Substitutions in a minibinder against a plasmid stabilization protein

The target is a plasmid stabilization protein, or possibly one domain of it: MSRTVSFHEDAEDELNDAADFYDLESPGLGMSFLDDIQKAIEDIVLFPEAGPLTKGRVRRRVLRKFPYTVIYSLRETEIRILAVAHQKRRPFYWHERQ

The starting binder sequence is: LIEYVRAFQALAGDDLLDPVAHQIYREFRTELVIAGSDAAMAAVYEEYKAKHEEYMRTGGRSHRR

The predicted pose of the binder on its target:
């Protein structure tokens, strides 16, 4: 049975803030960022246990084209996106998120 | 995905200068990202259209000075 995907509210803010930032840098770049995120989420949905564990039961998936990592937890019926983390952020800054 | 984000932008146009309209756009843009299929994205577009137009009809109207 496939899992649904949901965002922690702070992760949604990180996603959208990054997309808006890239659009200001160059027209169309924010859409390229969102496309890379979508592909990463598709991979997570297909192979949810392939992402390396980072802390506890939380897993990660590094983006191919942008310096961001999708941080997610794997639940019985849900994939919970905890962060859309820029690689320069402090490790585990999202540790309180659920 | 890109096609649907462009469709959002074409629908809303300058309405996105309104901060609330922009937040609605961002929320539905996230829903596009996680939709999982073209059919699901098409459904998200119709939901966004309805929500955006409802907001502009009721909350986005110009106010007298």
């Amino acid at each position: 049975m496939s899992r649904t995907v949901s965002f922690h509210e702070d992760a949604e803010d990180e996603l959208n803030d990054a997309a808006d930032f890239y659009d200001l840098e160059s027209p169309g770049l924010g859409m390229s960022f969102l496309d890379d995120i979508q592909k990463a989420i598709e991979d997570i949905v297909l192979f949810p246990e392939a992402g390396p564990l980072t802390k506890g039961r939380v897993r990660r998936r590094v983006l191919r084209k942008f310096p961001y990592t999708v941080i997610y937890s794997l639940r019985e019926t849900e994939i919970r996106i905890l962060a859309v983390a820029h690689q320069k952020r402090r490790p585990f800054y999202w540790h309180e998120r659920q | 995905l890109i096609e649907y984000v462009r469709a959002f932008q074409a629908l809303a146009g300058d309405d996105l200068l309104d901060p609330v309209a922009h937040q609605i756009y961002r929320e539905f843009r996230t829903e596009l990202v996680i939709a999982g299929s073209d059919a699901a994205m098409a459904a998200v577009y119709e939901e966004y259209k309805a929500k955006h137009e409802e907001y502009m009809r009721t909350g986005g109207r110009s106010h007298r000075r």

All structures and binding outcomes here come from computation, not from measurement.

The first variant, G59->F, ranks about level with the starting sequence, which remains the parent. Neither glycine nor phenylalanine at this binder loop position keeps a steady contact with the target.

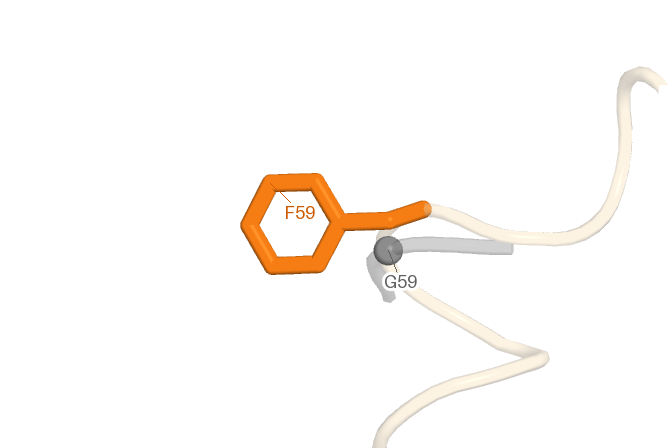
G59->F, with no target residue near enough to draw; close-ups show old side chains in gray, new ones in orange and target residues in blue. Only one of the repeated predictions is pictured each time, with dashes for its possible hydrogen bonds; only those that persist from model to model count as bonds in the text.

With R29->M, in the binder's second helix, predicted affinity is much lower. Arginine hydrogen-bonds to target N16, forms a salt bridge with target D20 and lies against target L34. Methionine keeps only the nonpolar contact, and new contacts from binder L32 and V33 apparently cannot make up for the lost polar ones.

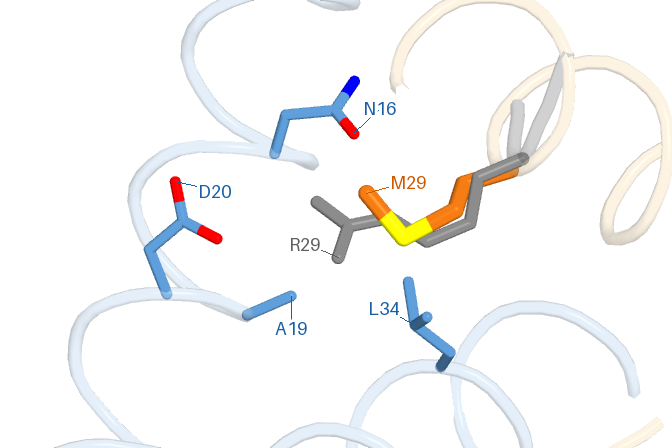
R29->M with target N16, A19, D20 and L34.

Combining I2->T and E3->K in the first helix leaves predicted binding essentially unchanged, and neither is kept. Threonine rests against target M31 as isoleucine does, while binder position 3 has no lasting target contact with either charge.

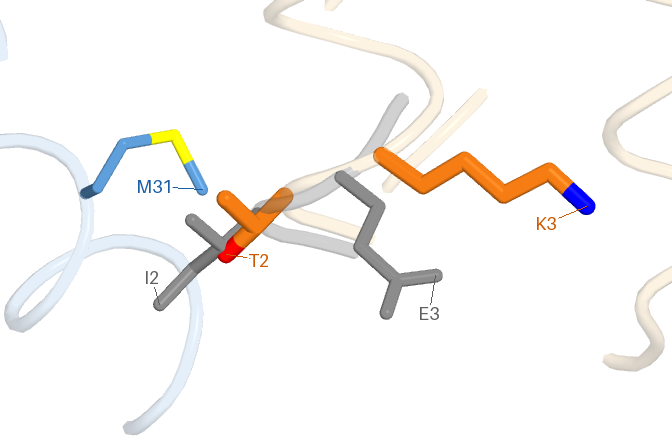
I2->T and E3->K with target M31.

The variant carrying E3->K and H22->R ranks higher, and becomes the parent sequence. In the second helix, histidine only grazes target D20, whereas the longer, positively charged arginine forms a salt bridge with it. Binder R26 also gains a backbone hydrogen bond to target N16. K3 still makes no steady contact, so the salt bridge is the likelier explanation, although neither substitution is tested alone.

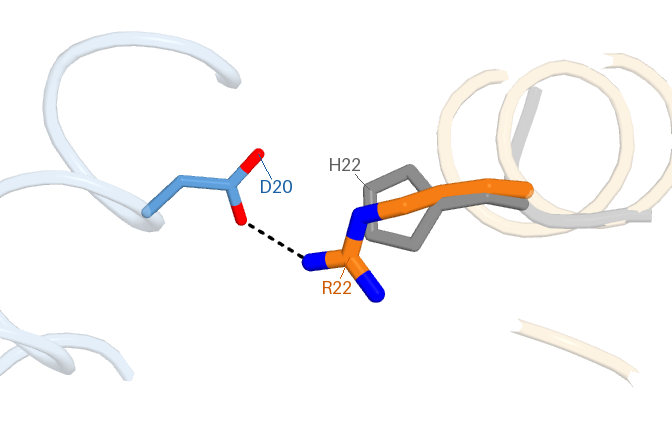
H22->R with target D20.

For R29->Q, predicted affinity is about that of the parent, which stays in place. Glutamine gives up the salt bridge to target D20 and the bond to the backbone of target N16, but retains a hydrogen bond to N16 and the contact with target L34. The contrast with methionine suggests that hydrogen bonding matters more here than charge. The parents differ, however, and binder R22 may now cushion the loss at D20.

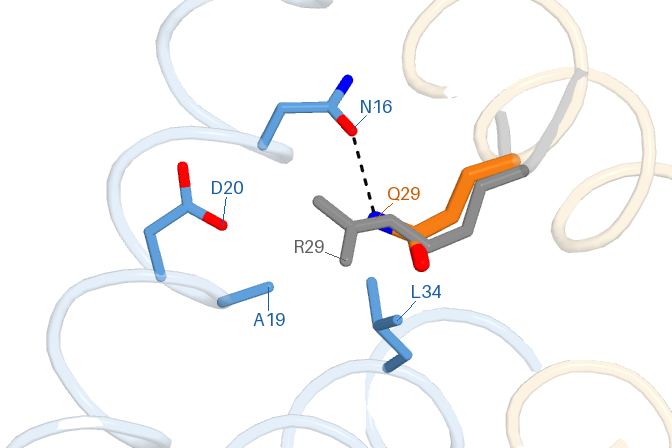
R29->Q with target N16, A19, D20 and L34.

Together, R26->K and I34->L in the second helix are predicted to destabilize the complex greatly. Arginine's broad guanidinium group bridges target D17 and D20, while lysine pairs only with D20, and the backbone hydrogen bond to target N16 disappears. Leucine touches V5 and F7 on the target's strand, just as isoleucine does. The visible losses are at position 26, but the altered shape at 34 may share responsibility.

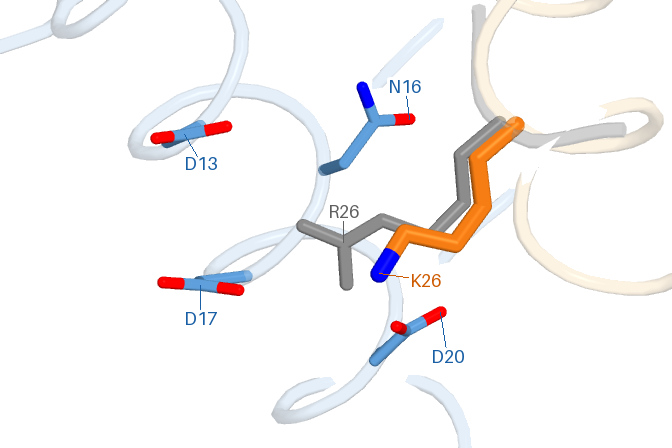
R26->K with target D13, N16, D17 and D20.

The pairing of L1->Y and R26->D ranks far lower than the parent. Binder L1, ahead of the first helix, normally lies against target L34, D35 and Q38, but this variant cannot be placed on the target reliably, so its contacts are unknown. An aspartate facing target D17 and D20 would plausibly be repelled, though the tyrosine could also contribute.

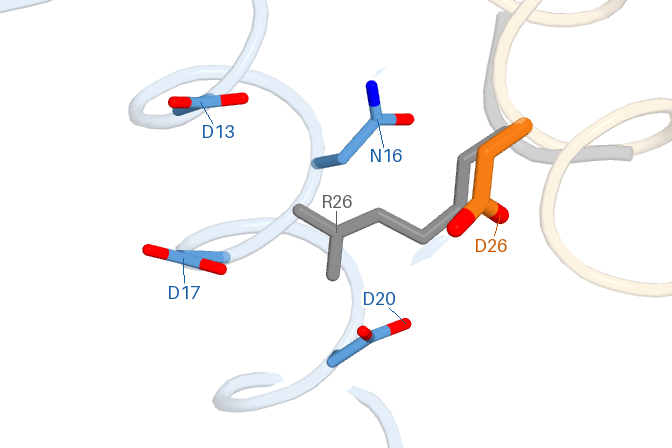
R26->D with target D13, N16, D17 and D20.

With T30->F, predicted binding is reduced. Threonine, in the second helix, fits against target F7, E12 and L15 and hydrogen-bonds to E12 and N16. Phenylalanine still touches F7 and E12 but loses L15 and both hydrogen bonds, and binder V33 and I34 lose contacts too. A rigid ring with no polar group seems a poor match for this partly polar site.

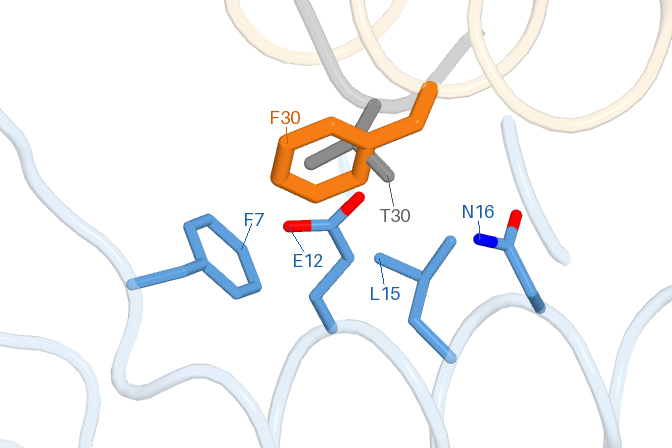
T30->F with target F7, E12, L15 and N16.

The single substitution R26->L ranks lower than the parent. Leucine stays against target N16, but the salt bridges to target D17 and D20 vanish, as do hydrogen bonds to N16 from binder positions 26, 29 and 30. Arginine therefore appears to support a wider polar network. Because this drop is smaller than that of the lysine variant, I34->L may well have contributed there.

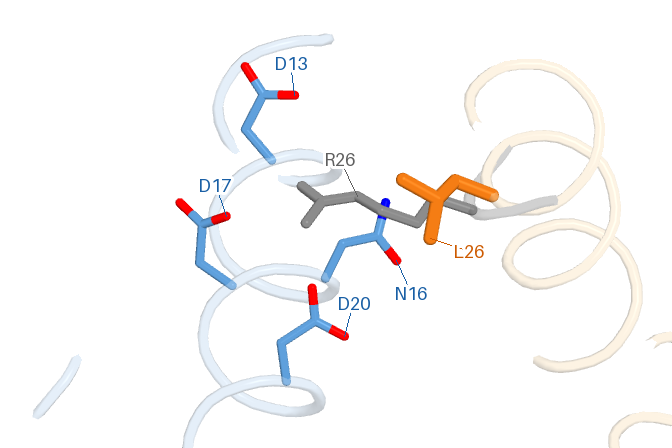
R26->L with target D13, N16, D17 and D20.

When L1->I accompanies T30->N, predicted affinity is much lower. Isoleucine preserves the contacts with target L34, D35 and Q38. Asparagine keeps target L15 and a hydrogen bond to target N16, but no longer engages target F7 or E12, and binder R26 and R29 each lose a bond to N16. This points toward position 30, without isolating it.

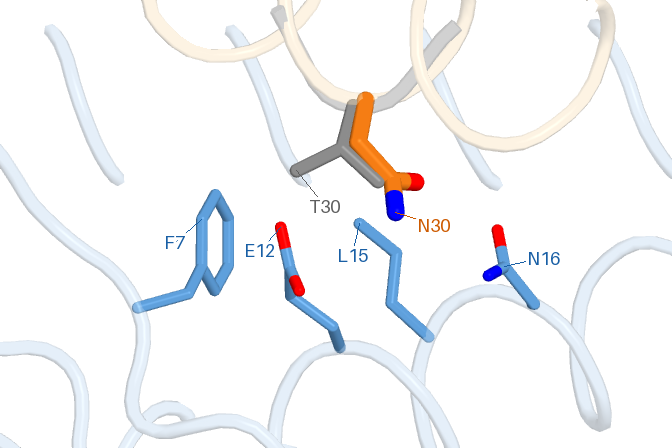
T30->N with target F7, E12, L15 and N16.

The variant with I2->V and L32->V ranks alongside the parent and is not adopted. The smaller valine at position 2 still reaches target M31, and either residue at position 32, in the second helix, only brushes target Q38.

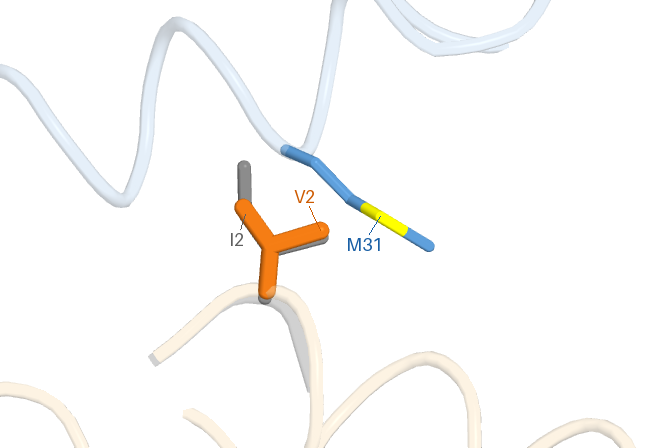
I2->V with target M31.

R29->F is predicted to destabilize the complex severely. The modelled placement is too uncertain to assign contacts. Like methionine, phenylalanine has no side-chain group to replace arginine's bonds to target N16 and D20, which fits the inference that this position needs a hydrogen-bonding residue.

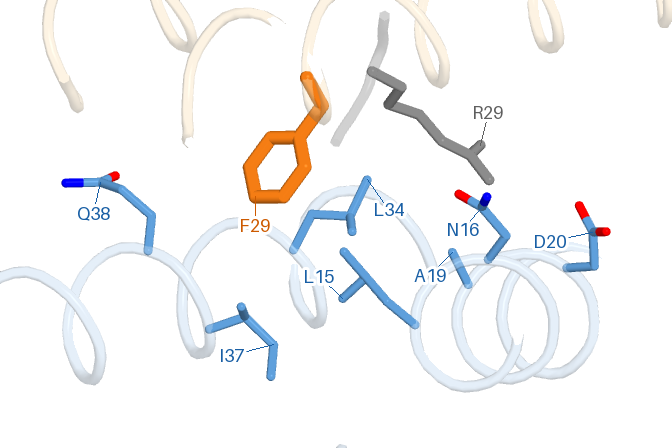
R29->F with target L15, N16, A19, D20, L34, I37 and Q38.

After R6->Y, predicted binding is much the same, and the parent is retained. Both side chains extend from the first helix to lie against target M31, a nonpolar contact that does not seem to need the charge.

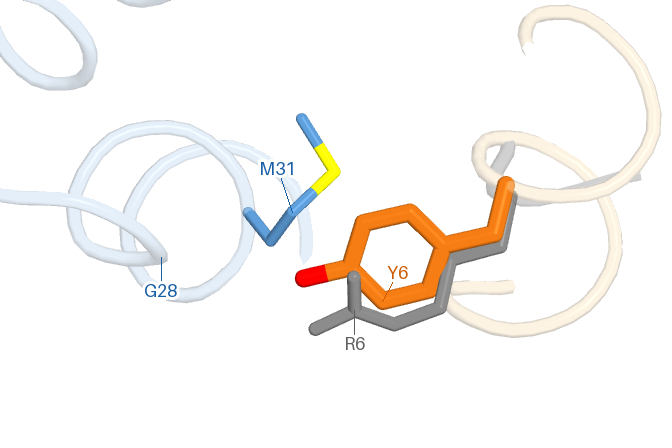
R6->Y with target G28 and M31.

I2->V combined with A42->R also ranks about equal to the parent and is not kept. Position 42, in the third helix, has no persistent target contact before or after. Valine now only skims target M31, and binder R6 loses that contact, suggesting that the fit around M31 is forgiving.

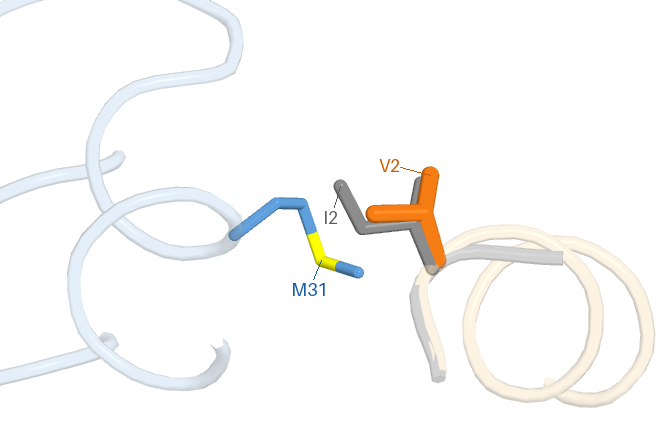
I2->V with target M31.

With E27->D and T30->R, predicted affinity hardly changes, so the parent stands. Arginine retains threonine's contacts with target F7, E12 and L15, and makes a salt bridge to E12 in place of the two hydrogen bonds. Binder D27 sits near E12, a like charge that may offset some benefit. Unlike phenylalanine and asparagine, arginine preserves both the full packing and a polar link to E12, which may explain why it is tolerated.

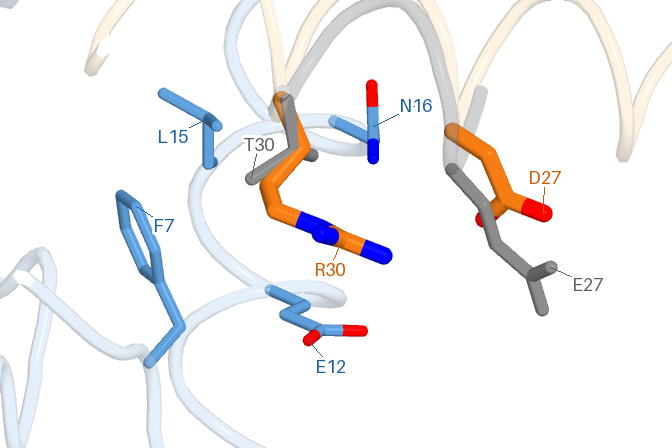
T30->R and E27->D with target F7, E12, L15 and N16.

F28->L is predicted to stabilize the complex, and this variant becomes the parent sequence. Neither residue at this second-helix position steadily touches the target. Nearby, binder L32 gains a backbone hydrogen bond to target Q38, and binder V33 gains contacts with target F7 and I37. The smaller side chain may let the helix settle differently, but these contacts also arise in lower-ranking variants and do not fully explain the gain.

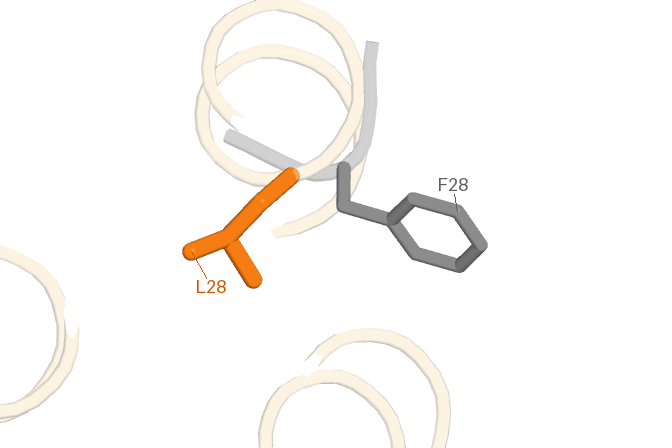
F28->L, with no target residue near enough to draw.

With Q9->L, predicted binding is effectively unchanged, and the substitution is not kept. Both residues make only glancing contact with target M31 from the first helix, so the added hydrophobicity probably has little to act on.

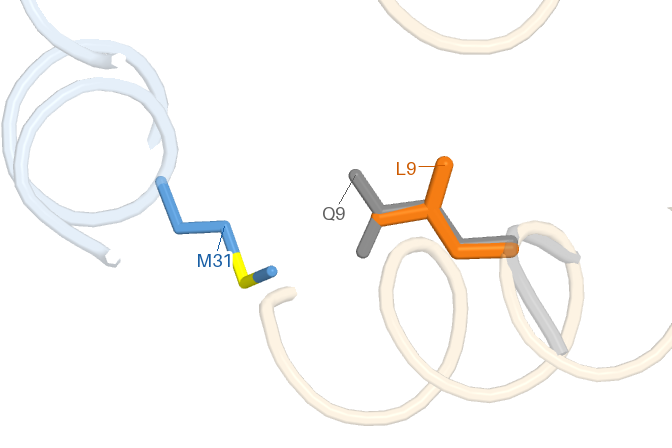
Q9->L with target M31.

The best design overall carries E3->K, H22->R and F28->L, and ranks far higher than the start, with a confidently predicted interface. Its sequence is: LIKYVRAFQALAGDDLLDPVARQIYRELRTELVIAGSDAAMAAVYEEYKAKHEEYMRTGGRSHRR

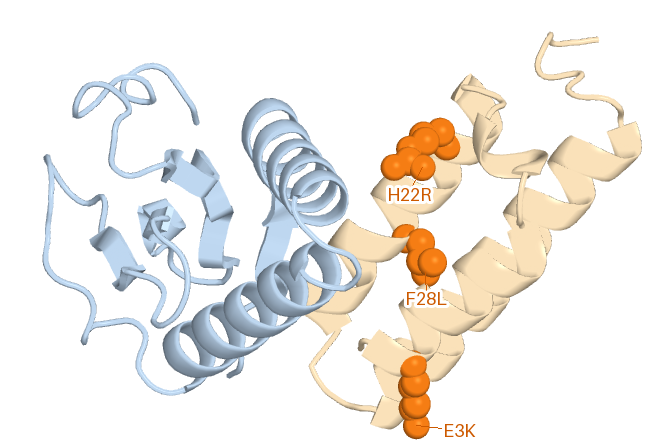
The final complex, with the target in pale blue, the binder in pale orange and side chains that differ from the start as orange spheres.

The predictions favor a binder whose second helix meets the target's acidic patch with arginines, at position 26 for target D17 and D20 and probably at 22 for D20. Position 29 needs a hydrogen-bonding partner for target N16, such as arginine or glutamine. Position 30 is best served by a residue that packs against target F7, E12 and L15 while making a polar link to E12, as threonine and arginine do.

Beside this polar network, nonpolar binder residues V33 and I34 together cover target V5, F7, L34, I37 and I41, while binder L1 rests on target L34 and Q38. Leucine is preferred to phenylalanine at binder position 28, and the first-helix positions facing target M31 tolerate varied side chains. The predictions argue against the nonpolar replacements tried at 26, 29 and 30. Lysine or aspartate at 26 and asparagine at 30 also look best avoided, although each is seen only alongside another substitution.